A nanobody against the copper chaperone PCu(A)C

An isoleucine projects from a loop of PCu(A)C, a copper chaperone from Hyphomicrobiales, offering a branched, nonpolar surface to a binder. In the starting nanobody, CDR1 and CDR2 gathered around this residue, while CDR3 lay across neighbouring strands and loops. All structures and binding effects described here were computed, not measured, and may be mistaken.

Target sequence: MGHPACLLAGLPPVFAAEQGVTLSAPWIRLVISSRPAAGYFDLSNDSDEIHQIVGASSPACGTLMLHRSVSQGGTDRMVLVKSVPVAAHGSVSFAPGGYHLMCMSPAPDLKVGNPVPVTLRFGDGGTLSANFPVRGATGK

Starting nanobody: QVQLQESGGGLVQAGGSLRLSCVASGRISSNRYNVWFRQAPGKERKFVAAIFSDYTDYAESVKGRFTISRDNAKNTVHLQMNSLKPEDTAVYYCHSFRIGGIPDYWGKGTQVTVSS

Folding the sequences together gives this model.
Amino acid sequence: MGHPACLLAGLPPVFAAEQGVTLSAPWIRLVISSRPAAGYFDLSNDSDEIHQIVGASSPACGTLMLHRSVSQGGTDRMVLVKSVPVAAHGSVSFAPGGYHLMCMSPAPDLKVGNPVPVTLRFGDGGTLSANFPVRGATGK
Amino acid sequence: QVQLQESGGGLVQAGGSLRLSCVASGRISSNRYNVWFRQAPGKERKFVAAIFSDYTDYAESVKGRFTISRDNAKNTVHLQMNSLKPEDTAVYYCHSFRIGGIPDYWGKGTQVTVSS
């Protein structure tokens, strides 16, 4: 007797995994409501192949872009990044001072304490999704 | 990178006012969040107020009593604290950062003590 798979549809679906790649420690820092926020996470690649993060999206953001902080020549700047490689058996960290997701034009439901879904897109067409907890200025 | 120095704390009776200042060392930066936090003894550091450009936000416990402002010409952020209560007793810290950027150093803070 098969189990009723339709009753399990109440869980958020995980579509199109990226083989061997695991997302962990997700979070968003939101300091002032309606102003841009930054998203962070770790990503590990346990496969024998390089993977490339090429984009991101969330219904909580008008746009969600890959950025990197650059501190050179006496100025701090953020630069748009086309892709972020994750080496075979390697990892990448999105953390303050390095890579981050930039959430522009946040939706009203982007609020401290209200987790939001984020989807990463990879160069091979795969995706990974997770709910990102939203934290305030302290990062807690 | 940027170091911050808080000042203006002290001992004040309930109902009184204080004005805190936060001066950044180093070069002026126009596109940064400036945030005040406070930490009571044995408690976690808590958000008080933030300013970015014309936008401000406040913890619910201080709305209507505290006002954050910035003087870009003096590279200084202020926290005007009115109608002070004993519950406002804490060390107050300022902090500054660009979204996604390298965090600035925390200063020593400035003590605010509100007596009943």
């Amino acid at each position: 007797m098969g189990h009723p798979a339709c009753l399990l549809a109440g869980l958020p679906p995980v579509f199109a995994a990226e083989q061997g790649v695991t997302l962990s420690a997700p979070w968003i820092r939101l300091v002032i409501s309606s102003r841009p926020a930054a998203g962070y996470f770790d990503l590990s690649n346990d496969s024998d192949e390089i993977h490339q993060i090429v984009g991101a999206s969330s219904p909580a953001c008008g746009t969600l872009m890959l950025h990197r902080s650059v501190s050179q020549g006496g100025t701090d700047r953020m630069v748009l990044v086309k892709s972020v490689p994750v080496a075979a058996h390697g990892s990448v960290s999105f953390a303050p001072g390095g890579y981050h997701l930039m959430c522009m034009s946040p939706a009203p439901d982007l609020k401290v304490g209200n987790p939001v879904p984020v989807t990463l897109r990879f160069g091979d067409g795969g995706t990974l999704s997770a709910n990102f907890p939203v934290r305030g200025a302290t990062g807690k | 990178q940027v170091q911050l120095q808080e000042s203006g704390g002290g001992l004040v009776q309930a109902g009184g006012s204080l004005r805190l200042s936060c001066v950044a060392s180093g070069r002026i930066s126009s596109n940064r969040y400036n945030v005040w936090f406070r930490q009571a003894p044995g408690k976690e550091r808590k958000f008080v107020a933030a300013i970015f450009s014309d936008y401000t936000d406040y913890a619910e416990s201080v709305k209507g009593r505290f006002t954050i402002s910035r003087d870009n010409a003096k590279n200084t952020v202020h926290l005007q604290m009115n109608s002070l209560k004993p519950e406002d007793t804490a060390v107050y810290y300022c902090h500054s950062f660009r979204i996604g950027g390298i965090p600035d150093y925390w200063g020593k803070g400035t003590q605010v003590t509100v007596s009943s």

Residues are numbered sequentially along each chain, not by an antibody convention. Each mutant was made from the best design so far, the incumbent, and compared with it. Only mutations that improved on the incumbent were carried forward.

Mutant 1. R27E reversed the charge of a CDR1 arginine that had no lasting contact with the target. With R27E, the binder was expected to bind about as tightly as before. The glutamate found no partner either, so the position probably lay too far out for its charge to matter.

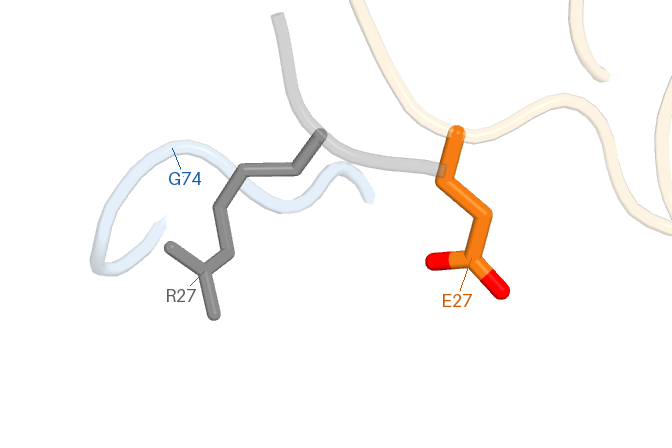
R27E near target G74, with the old side chain in gray, the new one in orange and the target in blue. Dashes in these pictures mark polar contacts in a single prediction; the text counts only contacts that most of the models share.

Mutant 2. V35R replaced a CDR1 valine that grazed target V31 and A137. Modelled in complex with the target, the variant was seemingly a far weaker binder. It could not be placed reliably, but a long, charged side chain was plausibly hard to accommodate beside these small nonpolar residues.

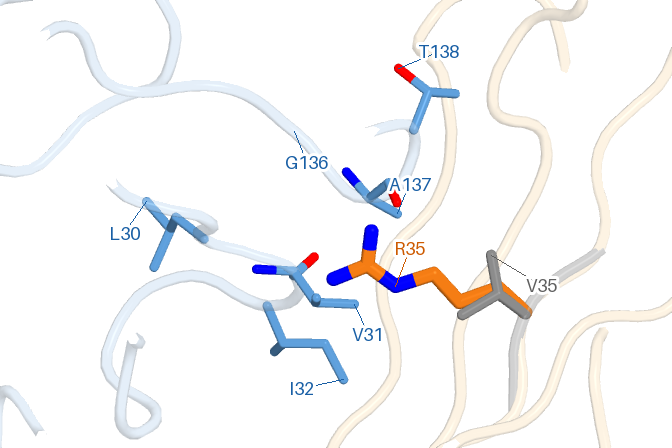
V35R laid onto the earlier design's pose, with target V31, I32, A137 and T138.

Mutant 3. Y55L altered a CDR2 tyrosine that rested against target I32 and R35. The change decreased the binder's predicted affinity. Leucine still reached target R35 but no longer I32, and binder R98 lost its hydrogen bond to the backbone of target D76. The broad ring apparently spanned a surface that leucine could not.

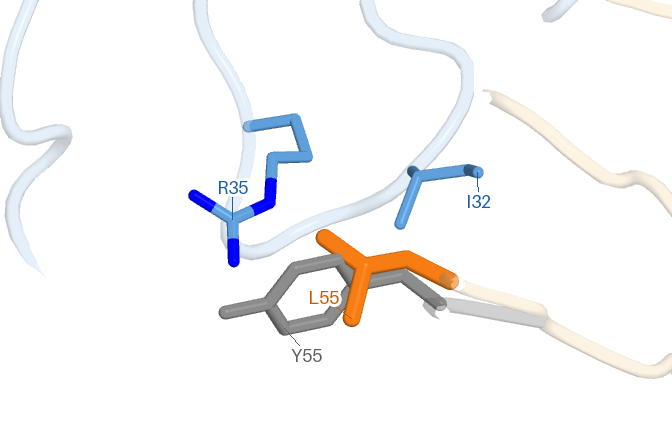
Y55L beside target I32 and R35.

Mutant 4. D57P substituted proline for a CDR2 aspartate lying against target I32. With D57P, the modelled association seemed to hold. Proline only brushed I32, and the interface shifted. Binder H95 and D104 engaged target R29 and binder I102 met target P96, while binder Y33 let go of target V31 and P36, and binder F37 of target T138. The gains and losses may have cancelled, and the mutation was not kept.

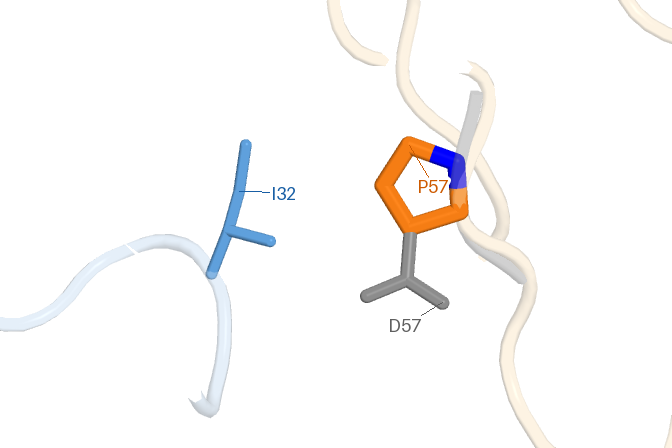
D57P beside target I32, with the old binder laid onto the new pose.

Mutant 5. G101R added a large cationic side chain to a CDR3 glycine whose backbone was hydrogen-bonded to that of target G97. With G101R, the binder was expected to bind much less tightly. No dependable arrangement of the complex emerged, so the contacts could not explain the loss.

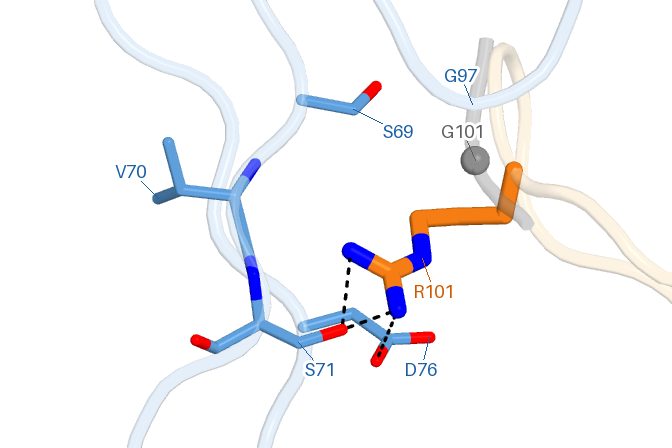
G101R with target S69, V70, S71, D76 and G97.

Mutant 6. A50T enlarged a CDR2 alanine that sat against target I32. In the modelled complex, the variant appeared to be a weaker binder. Threonine kept that contact and also reached target V31, so touching more of the target was not enough. Its branched shape or polar hydroxyl may have suited this nonpolar spot poorly.

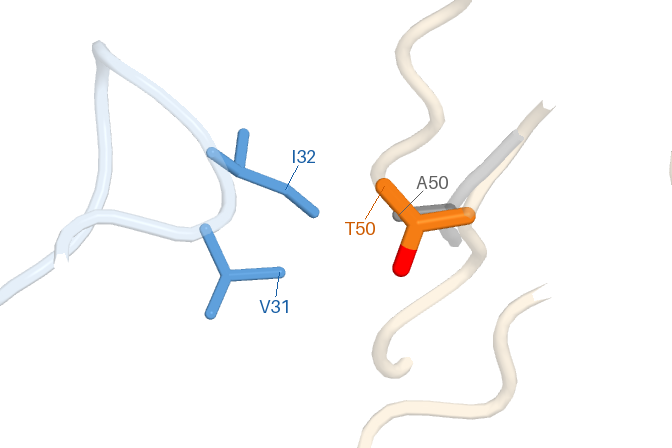
A50T beside target V31 and I32.

Mutant 7. I102K exchanged a CDR3 isoleucine, which lay on target G97, for lysine. The change increased the binder's computed affinity, and this mutant became the incumbent. Lysine only skimmed target P96 and G97, and binder I99 lost contact with target A38, so the contacts did not account for the gain. A flexible, charged residue may simply have suited a partly exposed position.

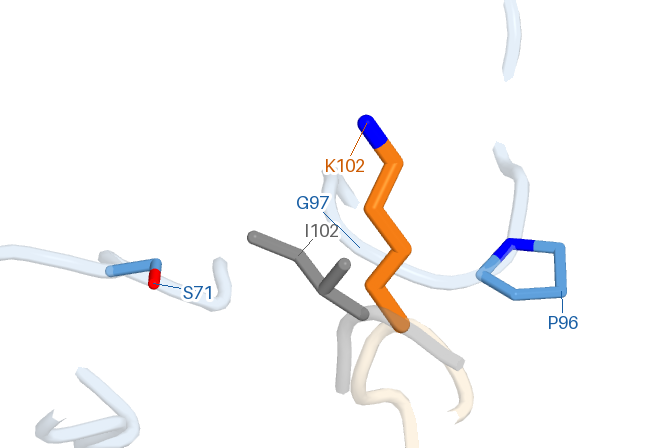
I102K with target S71, P96 and G97.

Mutant 8. G100L, made with I102K in place, changed a CDR3 glycine whose backbone formed hydrogen bonds with target S69 and the backbone of target G97. With G100L, the predicted association deteriorated sharply. Both bonds survived, and leucine reached target M78, H100 and M102. The binder also gained contacts with target S33, R35 and A137, although its Y33 lost the bond to target P36. Nothing in this pattern clearly explained so large a decline.

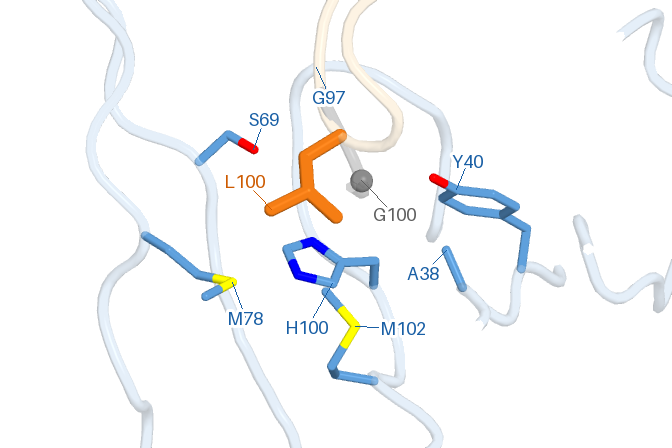
G100L among target Y40, S69, M78, G97, H100 and M102.

Mutant 9. G100D introduced an acid at the same glycine, between target S69 and G97. Modelled with the target, this variant was seemingly a much weaker binder. Aspartate formed hydrogen bonds with target Y40 and S69 and touched target H100, but the backbone bond to G97 disappeared. That loss, together with the cost of stripping water from a carboxylate, may have outweighed the new contacts.

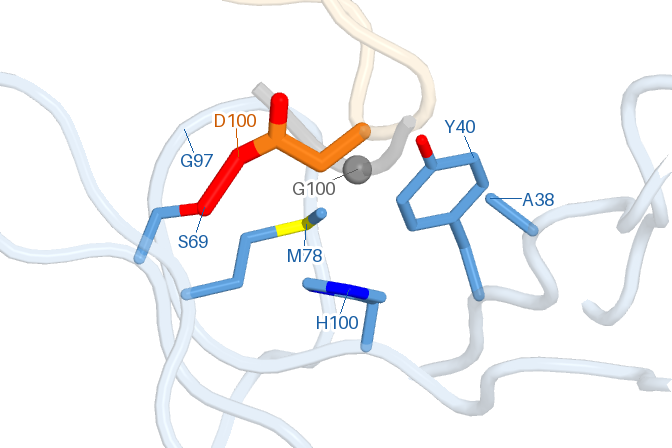
G100D among target Y40, S69, M78, G97 and H100.

Mutant 10. G100P placed a rigid ring where the glycine backbone bonded to target S69 and G97. The change greatly decreased predicted affinity, and no trustworthy model of the complex was obtained. Proline lacks an amide hydrogen and restricts the main chain, either of which could have disrupted the bonding of this loop.

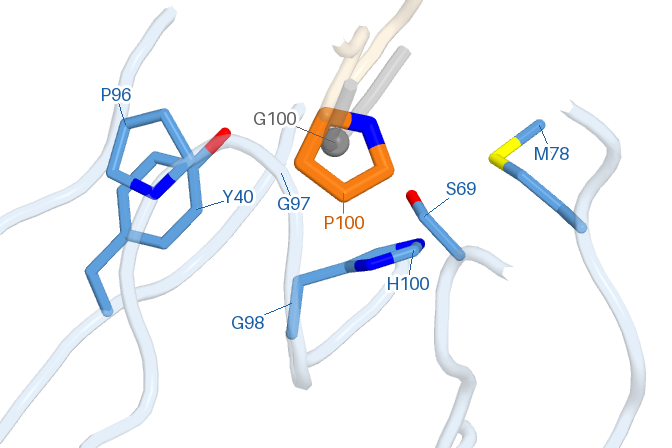
G100P with target Y40, S69, P96, G97 and H100.

Mutant 11. F97H replaced a CDR3 phenylalanine that pressed against target R29 and V31. With F97H, the binder was expected to bind less tightly. Histidine retained R29 but lost V31, suggesting that the larger, nonpolar ring was needed to cover the valine. New contacts from binder V35 to target A137 and from binder D104 to target R29 evidently did not compensate.

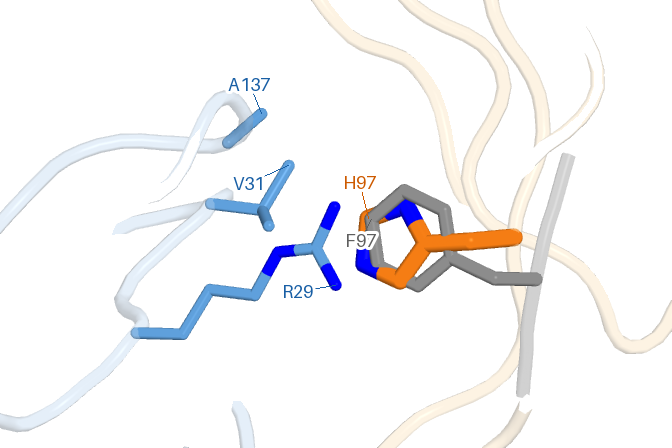
F97H with target R29, V31 and A137.

Mutant 12. Y33I removed a CDR1 tyrosine that covered target V31 and I32 and formed a hydrogen bond with the backbone of target P36. As modelled, the variant was a far weaker binder. Isoleucine kept only V31, though binder E44 gained a salt bridge to target K140. Because D57P had shed the P36 bond without penalty, the loss of the ring against I32 seemed the likelier cause.

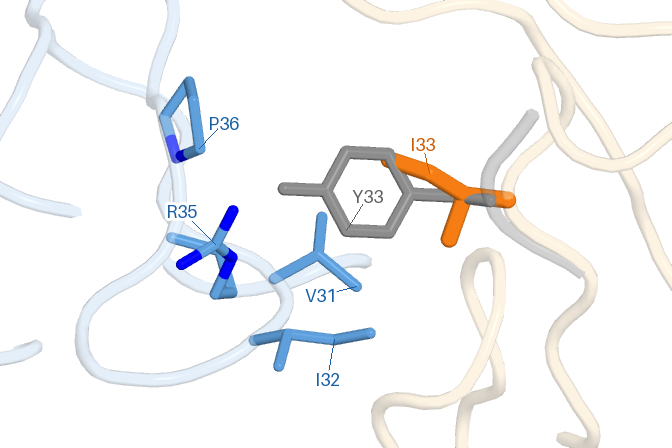
Y33I with target V31, I32, R35 and P36.

Mutant 13. G100Y put an aromatic ring on the glycine that bonded to target S69 and G97. The change left predicted affinity essentially unaltered, and glycine was retained. Tyrosine preserved both backbone bonds and lay against target R77, M78, H100 and M102, with shifts elsewhere partly resembling those of G100L. Its wider surface perhaps repaid a cost of replacing glycine that leucine, aspartate and proline could not.

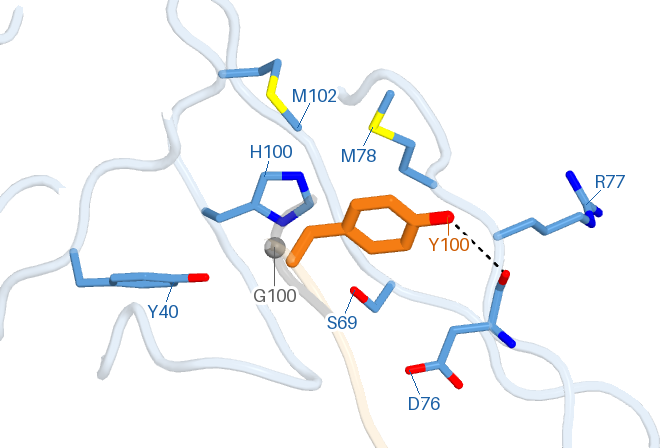
G100Y among target S69, R77, M78, H100 and M102.

Mutant 14. D104E lengthened a CDR3 aspartate that had no persistent target contact in the incumbent. With D104E, the modelled association seemed to improve, and the mutation joined I102K in a new incumbent. Glutamate formed a salt bridge with target R29, probably because its extra methylene eased a pairing that aspartate had made only in some mutants. Binder I99 regained target A38 and the backbone of binder G100 bonded to target Y40, while binder Y33 lost its bond to target P36.

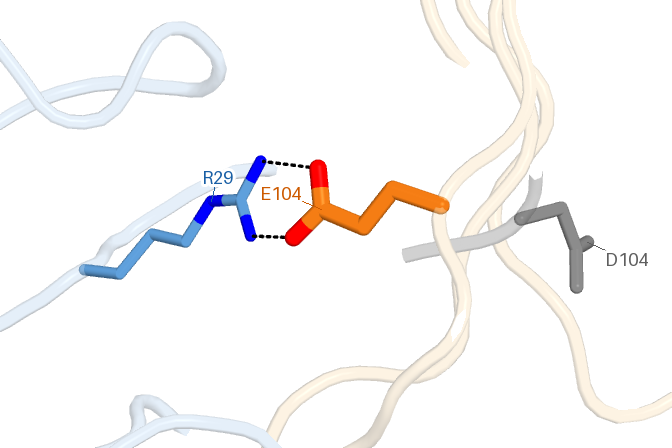
D104E beside target R29.

Mutant 15. G101D altered a CDR3 glycine that by now made only glancing contact with target S69, D76, P96 and G97. With G101D, the binder was expected to bind about as tightly, and the incumbent stood. Aspartate formed a hydrogen bond with S69, and binder Y33 recovered its bond to target P36. The new carboxylate also lay against target D76, however, and repulsion between the acids may have offset those gains.

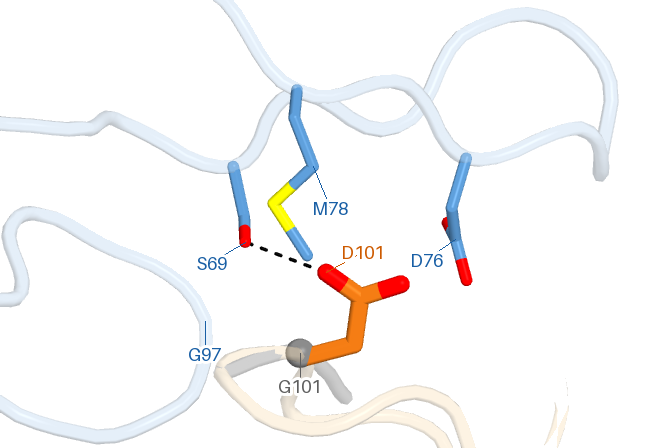
G101D with target S69, D76, M78 and G97.

Mutant 16. D57Y placed a bulky ring at the CDR2 aspartate that adjoined target I32. The variant was predicted to be a far weaker binder, and its position on the target was uncertain. Since the compact proline had been tolerated here, crowding was a more plausible explanation than loss of the negative charge.

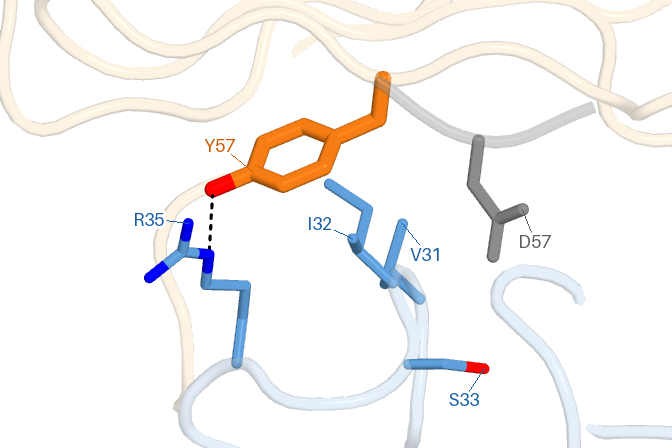
D57Y with target V31, I32, S33 and R35.

Mutant 17. G101F introduced phenylalanine at the glycine that lightly touched target S69, D76, P96 and G97. The change increased the binder's predicted affinity, and this mutant became the incumbent. The ring settled against target S69, D76, R77 and M78, probably burying surface without bringing in a charge, as aspartate and arginine would. Arginine had been tried before I102K and D104E, however, so that comparison was imperfect.

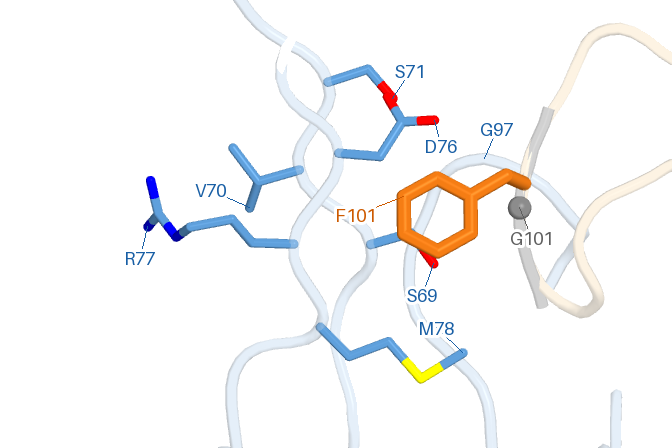
G101F with target S69, D76, R77 and M78.

The best design was therefore I102K/D104E/G101F, with every retained mutation in CDR3. It was predicted to bind far better than the starting nanobody, and its interface was modelled with confidence.

Final nanobody: QVQLQESGGGLVQAGGSLRLSCVASGRISSNRYNVWFRQAPGKERKFVAAIFSDYTDYAESVKGRFTISRDNAKNTVHLQMNSLKPEDTAVYYCHSFRIGFKPEYWGKGTQVTVSS

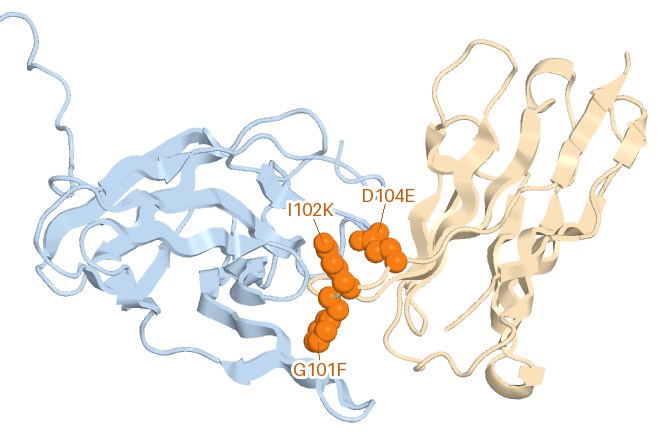
The final complex, with the target in pale blue, the binder in pale orange and the side chains of I102K/D104E/G101F as orange spheres.

Around target V31 and I32, the predictions favored aromatic cover beside compact residues. Binder Y33, Y55 and F97 each fared better than a smaller replacement, whereas binder V35, A50 and D57 each fared better than a larger one. Charge at binder position 35, a polar branch at 50 and a bulky ring at 57 were changes to avoid.

Along CDR3, the predictions favored glycine at position 100, with its backbone bonded to target Y40, S69 and G97. Tyrosine was tolerated there, but leucine, aspartate and proline were costly. They also favored an uncharged aromatic ring at binder position 101 against target S69 and D76 to M78, lysine over isoleucine at binder position 102, and an acid at binder position 104 long enough to pair readily with target R29. Extra contacts alone were a poor guide to predicted binding, which seemed to depend on matching each side chain's size and polarity to the surface it faced.